The starting design is a 65-residue minibinder built around two helices, and its target is profilin, a small actin-binding protein. It has no well-defined seat on the target: the prediction cannot place it with confidence.

Profilin: MSWDSYIDNLVAQTKDASGTAHSDRACIIGLDGGAPWTTAGHANALKLQGTEGANIAKCFKSKDFSAFMAGGVHAEGLKYQFLREEDAKLVLAKKKGEGAITLQASKTAIVIAHCPEGGQQGNTNKGVSVIAEYLESLGM

Starting binder: NNFSRSERSRLRRAYLKALMQALARAMAELMREMQRNGSSPEEERRYEELQRMMDEALDEYQRIQ

Structure prediction before any mutation:
Amino acid sequence: MSWDSYIDNLVAQTKDASGTAHSDRACIIGLDGGAPWTTAGHANALKLQGTEGANIAKCFKSKDFSAFMAGGVHAEGLKYQFLREEDAKLVLAKKKGEGAITLQASKTAIVIAHCPEGGQQGNTNKGVSVIAEYLESLGM
Amino acid sequence: NNFSRSERSRLRRAYLKALMQALARAMAELMREMQRNGSSPEEERRYEELQRMMDEALDEYQRIQ
Repeated sequence: MSWDSYIDNLVAQTKDASGTAHSDRACIIGLDGGAPWTTAGHANALKLQGTEGANIAKCFKSKDFSAFMAGGVHAEGLKYQFLREEDAKLVLAKKKGEGAITLQASKTAIVIAHCPEGGQQGNTNKGVSVIAEYLESLGM
Repeated sequence: NNFSRSERSRLRRAYLKALMQALARAMAELMREMQRNGSSPEEERRYEELQRMMDEALDEYQRIQ
């Protein structure tokens, strides 16, 4: 089983009672420098571009989210408006017409998932937390 | 006999956790080098091998649970 299979697990964990998944794309990156643990080859891969991964990791590593507050969260070439940060581990952001993005850190990684427009970000948040908390249980 | 096998499983799980942490560190170091200096096909192949080793370590860790 690979880390890419955790994209499938995350998507499944976002399903509501009707079986509708509330995440269509996800990835896992390293907390130190944003190195990708998952690959771009998975069908539901969230594909960070350029320096986006490094910039995200820098905020979480330093626990300083002012760059997100001032400039948004950049993912897949889009700018998501920062909504809030929680416990220096969780960031929520959204972009009208594109949906929402949820980011949650573990000790060594950041789990990132996209919620499509019209989806329920709460379900997305649950899927992200399941994976991030599993990593914490591994000491990662 | 059973305690010995159980002890080996516990030690292997601990080893695999440490290995995954070391692989994460190696992946971070290589990514920083590639980002700083531009990546080569050889560095990209090495990065993919580190990802594969990470996947295998996780897979084994889950099998011995």

Nothing here is measured in a lab; every structure is computed, and every effect is judged from the predicted interface. Each design is made from the best one so far, the template, and compared with it.

## Proline at 62

What does Q62->P do to binding? It is predicted to weaken it. The binder has no reliable placement with either residue, so contacts offer no explanation. Position 62 is near the end of the second helix, which proline, lacking a backbone NH, may disrupt.

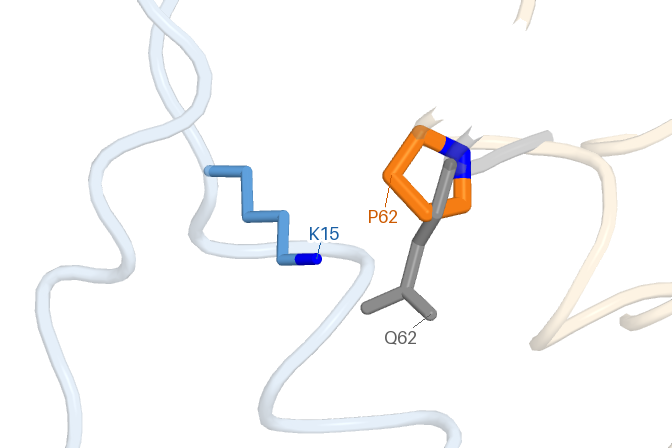
Q62->P near profilin's K15, with the old binder laid onto the new pose; in close-ups the old side chain is gray, the new one orange and the target's residues blue. Throughout, dashed lines are the polar contacts of just the one model drawn; the text follows the consensus of the predictions, so the two can differ.

## Asparagine at 28

Does A28->N gain or lose affinity relative to the template? It loses predicted affinity. A small, helix-friendly residue in the first helix becomes a polar one less suited to helices, and the binder's position remains uncertain.

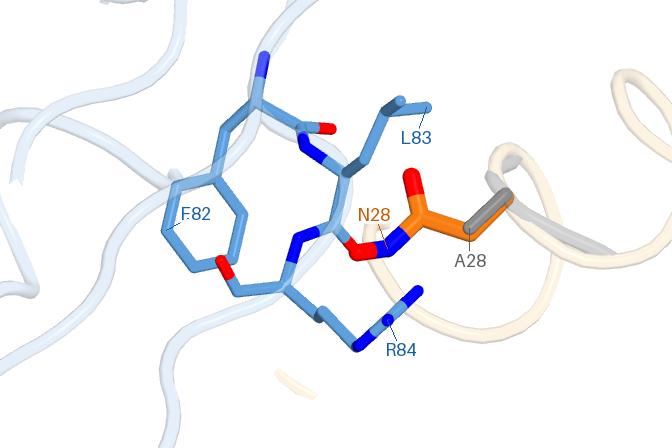
A28->N near profilin's F82, L83 and R84, with the old binder laid onto the new pose.

## Glutamine at 28

Would A28->Q impair recognition of profilin? Yes, the prediction says it would. Glutamine is more comfortable in a helix than asparagine, so helix preference alone is unlikely to explain both results. There are still no dependable contacts to consult.

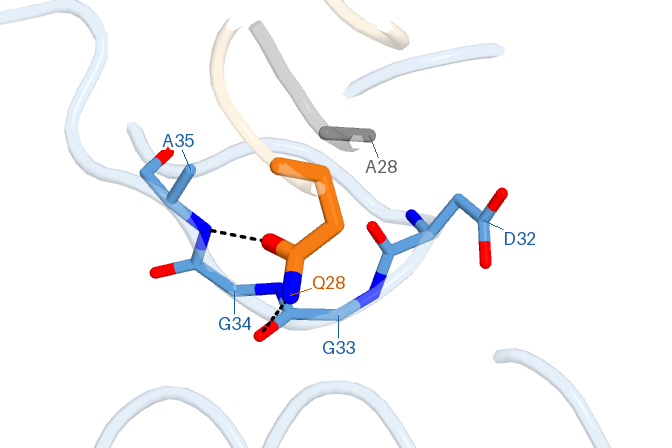
A28->Q beside profilin's D32, G33, G34 and A35.

## Valine at 58

How does L58->V affect binding? Modelled binding weakens. Valine keeps this second-helix position hydrophobic but is a carbon shorter. With neither version convincingly docked, we cannot say whether that lost reach matters.

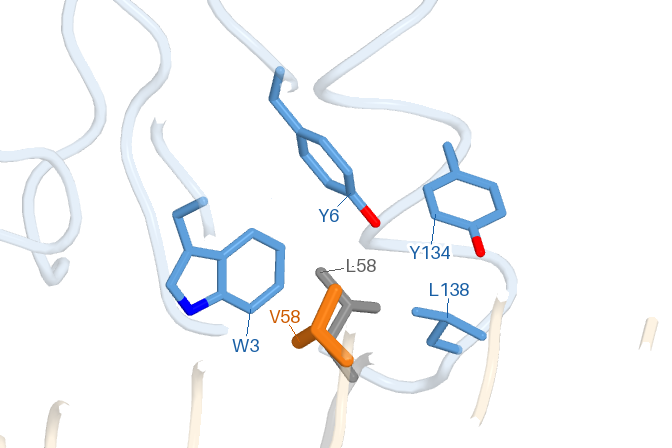
L58->V beside profilin's W3, Y6, Y134 and L138.

## Glycine at 54

Is affinity higher or lower with M54->G? It is predicted to be lower. Glycine removes a long hydrophobic side chain and tends to loosen a helix, here the second. Either could contribute, but the binder has no settled position before or after.

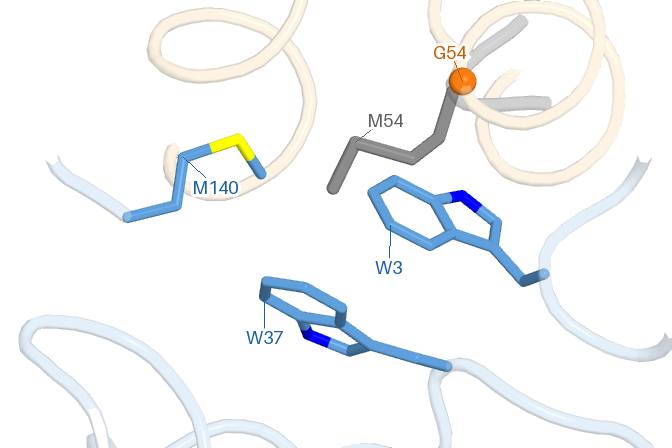
M54->G beside profilin's W3, W37 and M140.

## Glutamine at 55

Is it true that D55->Q hampers recognition? It is, in the prediction. The change removes a negative charge from the second helix and lengthens the side chain. Docking stays ambiguous, so no particular contact can be blamed.

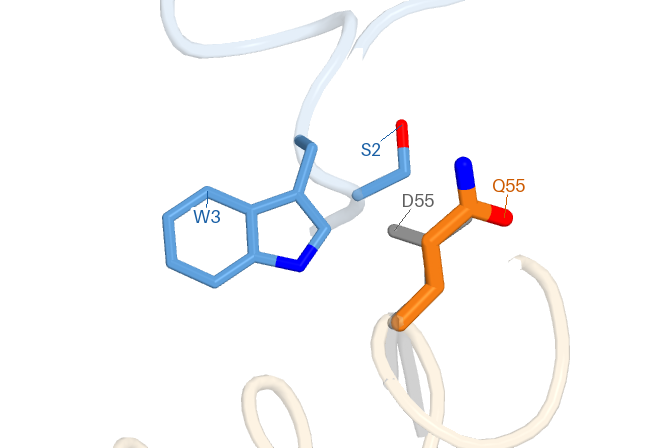
D55->Q beside profilin's S2 and W3.

## Proline at 28, serine at 59

What do A28->P/D59->S do to binding? They are expected to weaken it. Proline may kink the first helix, while serine takes a charge off the second. The binder is still not reliably placed, and the two effects cannot be separated.

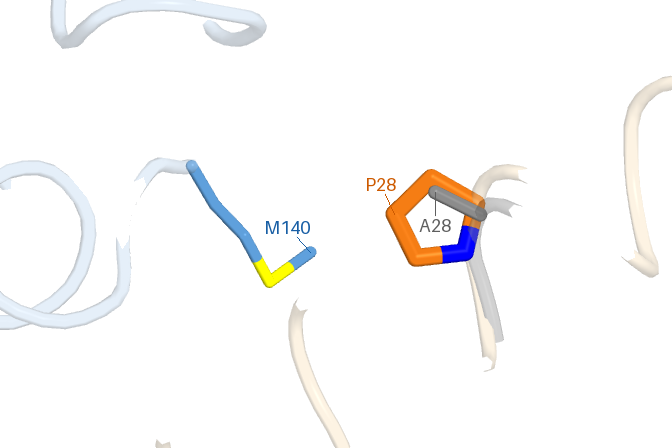
A28->P near profilin's M140, with the old binder laid onto the new pose.

## Lysine at 55

Does D55->K raise or lower affinity? It lowers computed affinity. Reversing this charge, like neutralizing it, leaves the binder without a clear site. Aspartate is preferred to both replacements, for reasons these uncertain structures cannot show.

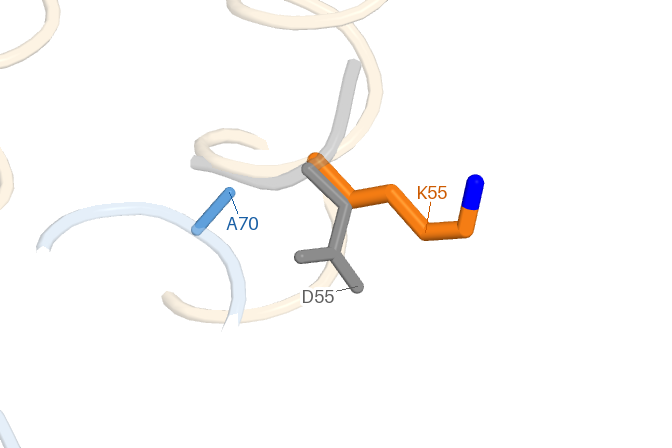
D55->K near profilin's A70, with the old binder laid onto the new pose.

## Isoleucine at 28, tyrosine at 32

Would A28->I/R32->Y make recognition worse? Yes, predicted recognition suffers. Both changes make the first helix more hydrophobic, yet no trustworthy interface appears and neither can be singled out. The starting design remains the template.

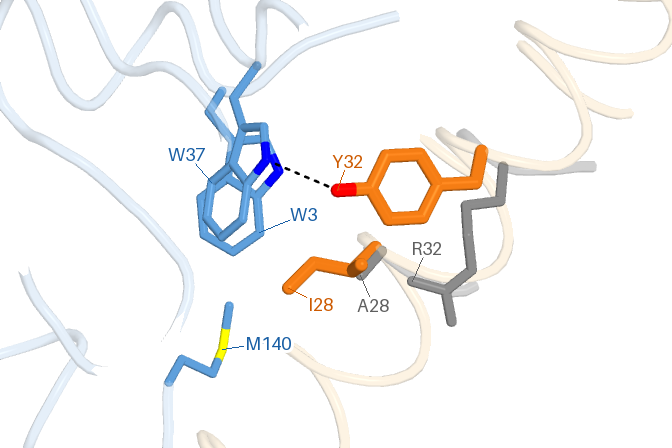
A28->I/R32->Y near profilin's W3, W37 and M140, with the old binder laid onto the new pose.

## Tyrosine at 31

What happens to binding with M31->Y? It is predicted to strengthen greatly. Where the methionine version has no settled position, the binder now docks, with Y31 of its first helix lying against profilin's G34, A35 and P36.

These loop residues have little side-chain bulk, and a flat aromatic ring suits such a surface. It plausibly provides a firmer anchor than flexible methionine. The second helix, meanwhile, rests against profilin's W3 and Y6. This single change is carried forward as the new template.

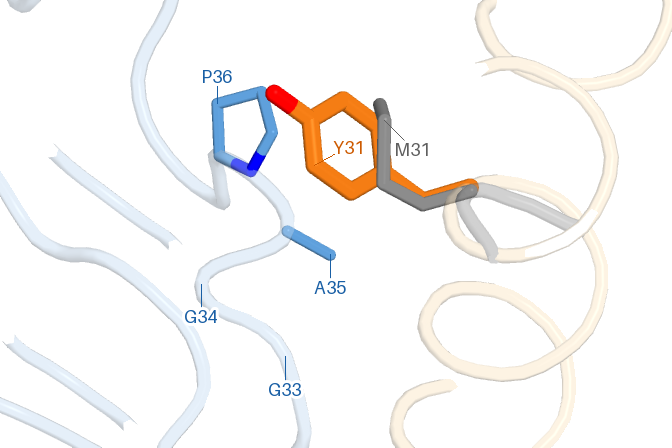
M31->Y beside profilin's G33, G34, A35 and P36.

## Glutamine at 54, proline at 62

Does M54->Q/Q62->P gain or lose affinity against this template? It loses a great deal of predicted affinity. The binder's M54 nestles against profilin's W3, W37 and M140. Glutamine keeps touching W3 and hydrogen-bonds to it, but leaves the other two.

The binder's Q62 lies against profilin's M1 and hydrogen-bonds to its Y6; proline gives up both and only grazes the target's Y134. Either change could account for much of the drop.

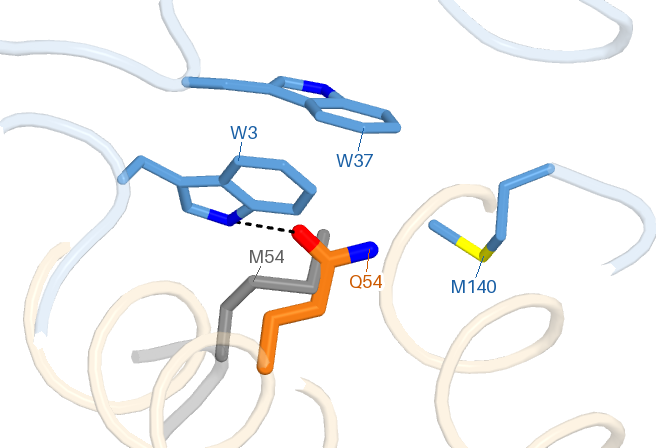
M54->Q beside profilin's W3, W37 and M140.

## Serine at 54

Would M54->S on its own impair recognition? Yes, and severely, according to the prediction. Serine hydrogen-bonds to profilin's W3 but loses methionine's packing against W3, W37 and M140. Elsewhere, the binder's Q21 gains a hydrogen bond to the backbone of the target's L138.

Those polar gains do not compensate. This lone change suggests that position 54 needs to fill the hydrophobic space by the two tryptophans, which would also fit the glycine and glutamine designs.

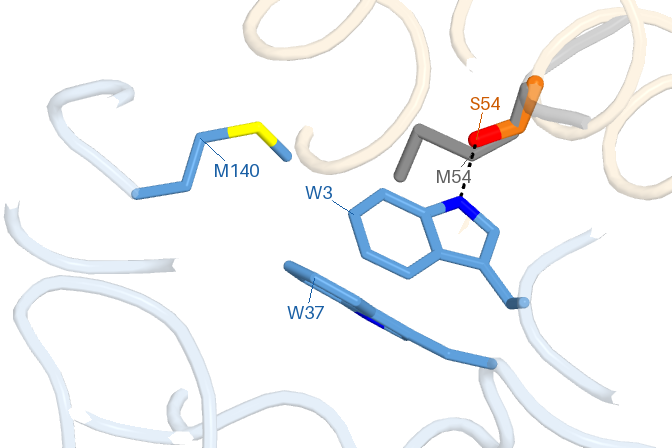
M54->S beside profilin's W3, W37 and M140.

## Serine at 31, tryptophan at 61

What do Y31->S/Y61->W do to binding? They weaken it sharply in the model. The binder's Y31 spans profilin's G34, A35 and P36, whereas serine reaches only A35. In the second helix, W61 keeps tyrosine's contact with the target's L138 and adds M140.

The binder's A28 also loses profilin's D32, its M54 loses M140, and its K17 shifts from L138 to G139. Given what tyrosine achieves alone at 31, losing that ring is the likelier cause, though the bulky tryptophan may contribute.

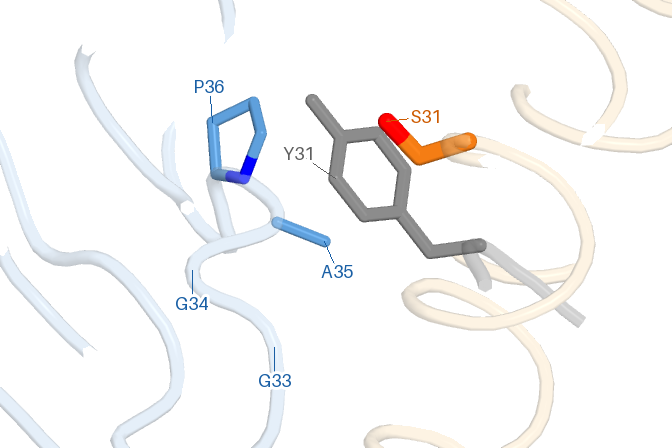
Y31->S beside profilin's G33, G34, A35 and P36.

## Isoleucine at 58, valine at 61

Is affinity higher or lower with L58->I/Y61->V? It is predicted to be higher. Both positions keep their partners: I58 sits against profilin's W3 and Y6, as leucine does, and V61 against its L138, as tyrosine does.

The differences lie elsewhere. The binder's Q35 gains a hydrogen bond to the backbone of profilin's G50, and the backbone of its M54 gains one to W3. M54 lets go of the target's M140, and the binder's K17 moves from L138 to G139.

Perhaps the reshaped hydrophobic face lets the helices settle more snugly, but the contacts do not clearly explain the gain, and neither change can take sole credit. Both join Y31 in the template.

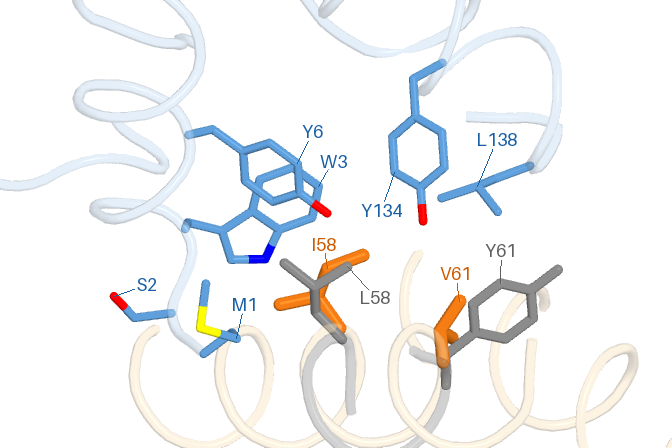
L58->I/Y61->V beside profilin's M1, S2, W3, Y6, Y134 and L138.

## Tryptophan at 32, leucine at 54

Is it true that R32->W/M54->L hampers recognition? Yes, modelled recognition declines. The binder's R32 forms a salt bridge with profilin's D32, while tryptophan finds no lasting partner. L54 still packs against the target's W3 and W37, but methionine's backbone hydrogen bond to W3 is gone.

The binder's Q51 gains hydrogen bonds to profilin's W3 and W37, and its D55 gains packing on W3. However, its K17, A24 and Y31 lose the target's G139, W37 and G34, respectively. The missing salt bridge and leucine's branched shape are both possible causes.

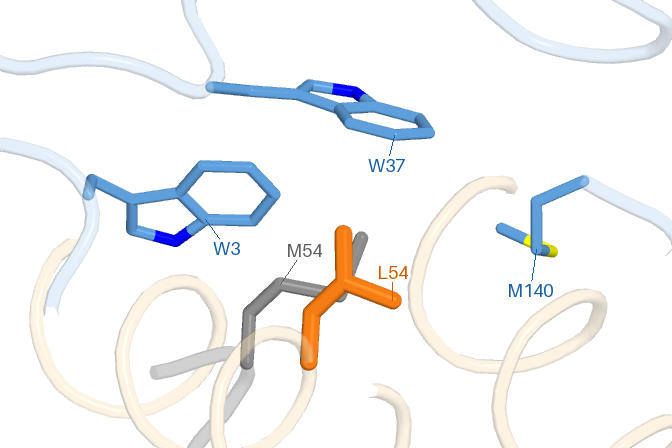
M54->L beside profilin's W3, W37 and M140.

## Glutamate at 21, lysine at 65

How does Q21->E/Q65->K affect binding? Predicted binding holds about steady. In the first helix, Q21 hydrogen-bonds to the backbone of profilin's G139; glutamate rests against its M140 instead. At the binder's tail, Q65 touches and hydrogen-bonds to the target's Y134, while lysine makes no consistent contact.

These contacts may be dispensable, or the two effects may offset each other. Neither change is kept.

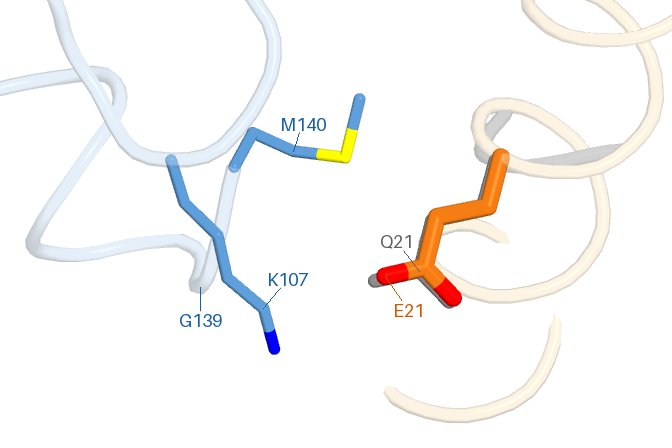
Q21->E beside profilin's K107, G139 and M140.

## What profilin wants from a binder

The best design is the starting binder with M31->Y/L58->I/Y61->V. It has a confidently predicted interface and far better computed binding than the start.

Final binder: NNFSRSERSRLRRAYLKALMQALARAMAELYREMQRNGSSPEEERRYEELQRMMDEAIDEVQRIQ

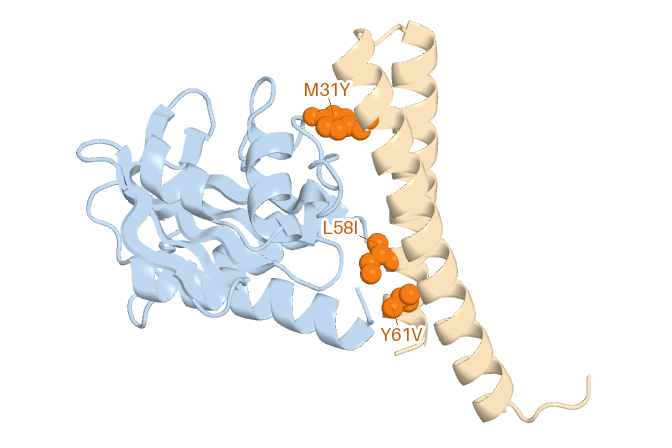
The whole final complex, with profilin pale blue, the binder pale orange and the side chains that differ from the start as orange spheres.

The predictions favor two hydrophobic anchors, each supported by a single-change design. One is tyrosine at binder position 31, covering profilin's G34, A35 and P36. The other is methionine at 54, against the target's W3 and W37.

Around these, the binder's A24 and M27 meet profilin's W37, M20 meets its M140, and Y47 meets its A35 and P36. The predictions also favor the compact hydrophobic pair I58 and V61, facing the target's W3, Y6 and L138.

Polar residues complete the modelled interface, though their individual worth is less certain. The binder's R32 pairs with profilin's D32, and its Q62 hydrogen-bonds to Y6. Its Q35, Q51, D55 and D59 hydrogen-bond to the target's backbone at G50, P36, W3 and M1, respectively. Binder positions 21 and 65 tolerate the one pair of replacements tried.

The predictions argue against small or polar residues at 54, even when they add a hydrogen bond. More tentatively, they discourage giving up the ring at 31 or the charge at 32, putting proline in either helix, and replacing A28 or D55, although those last two are varied only before the binder has a clear site.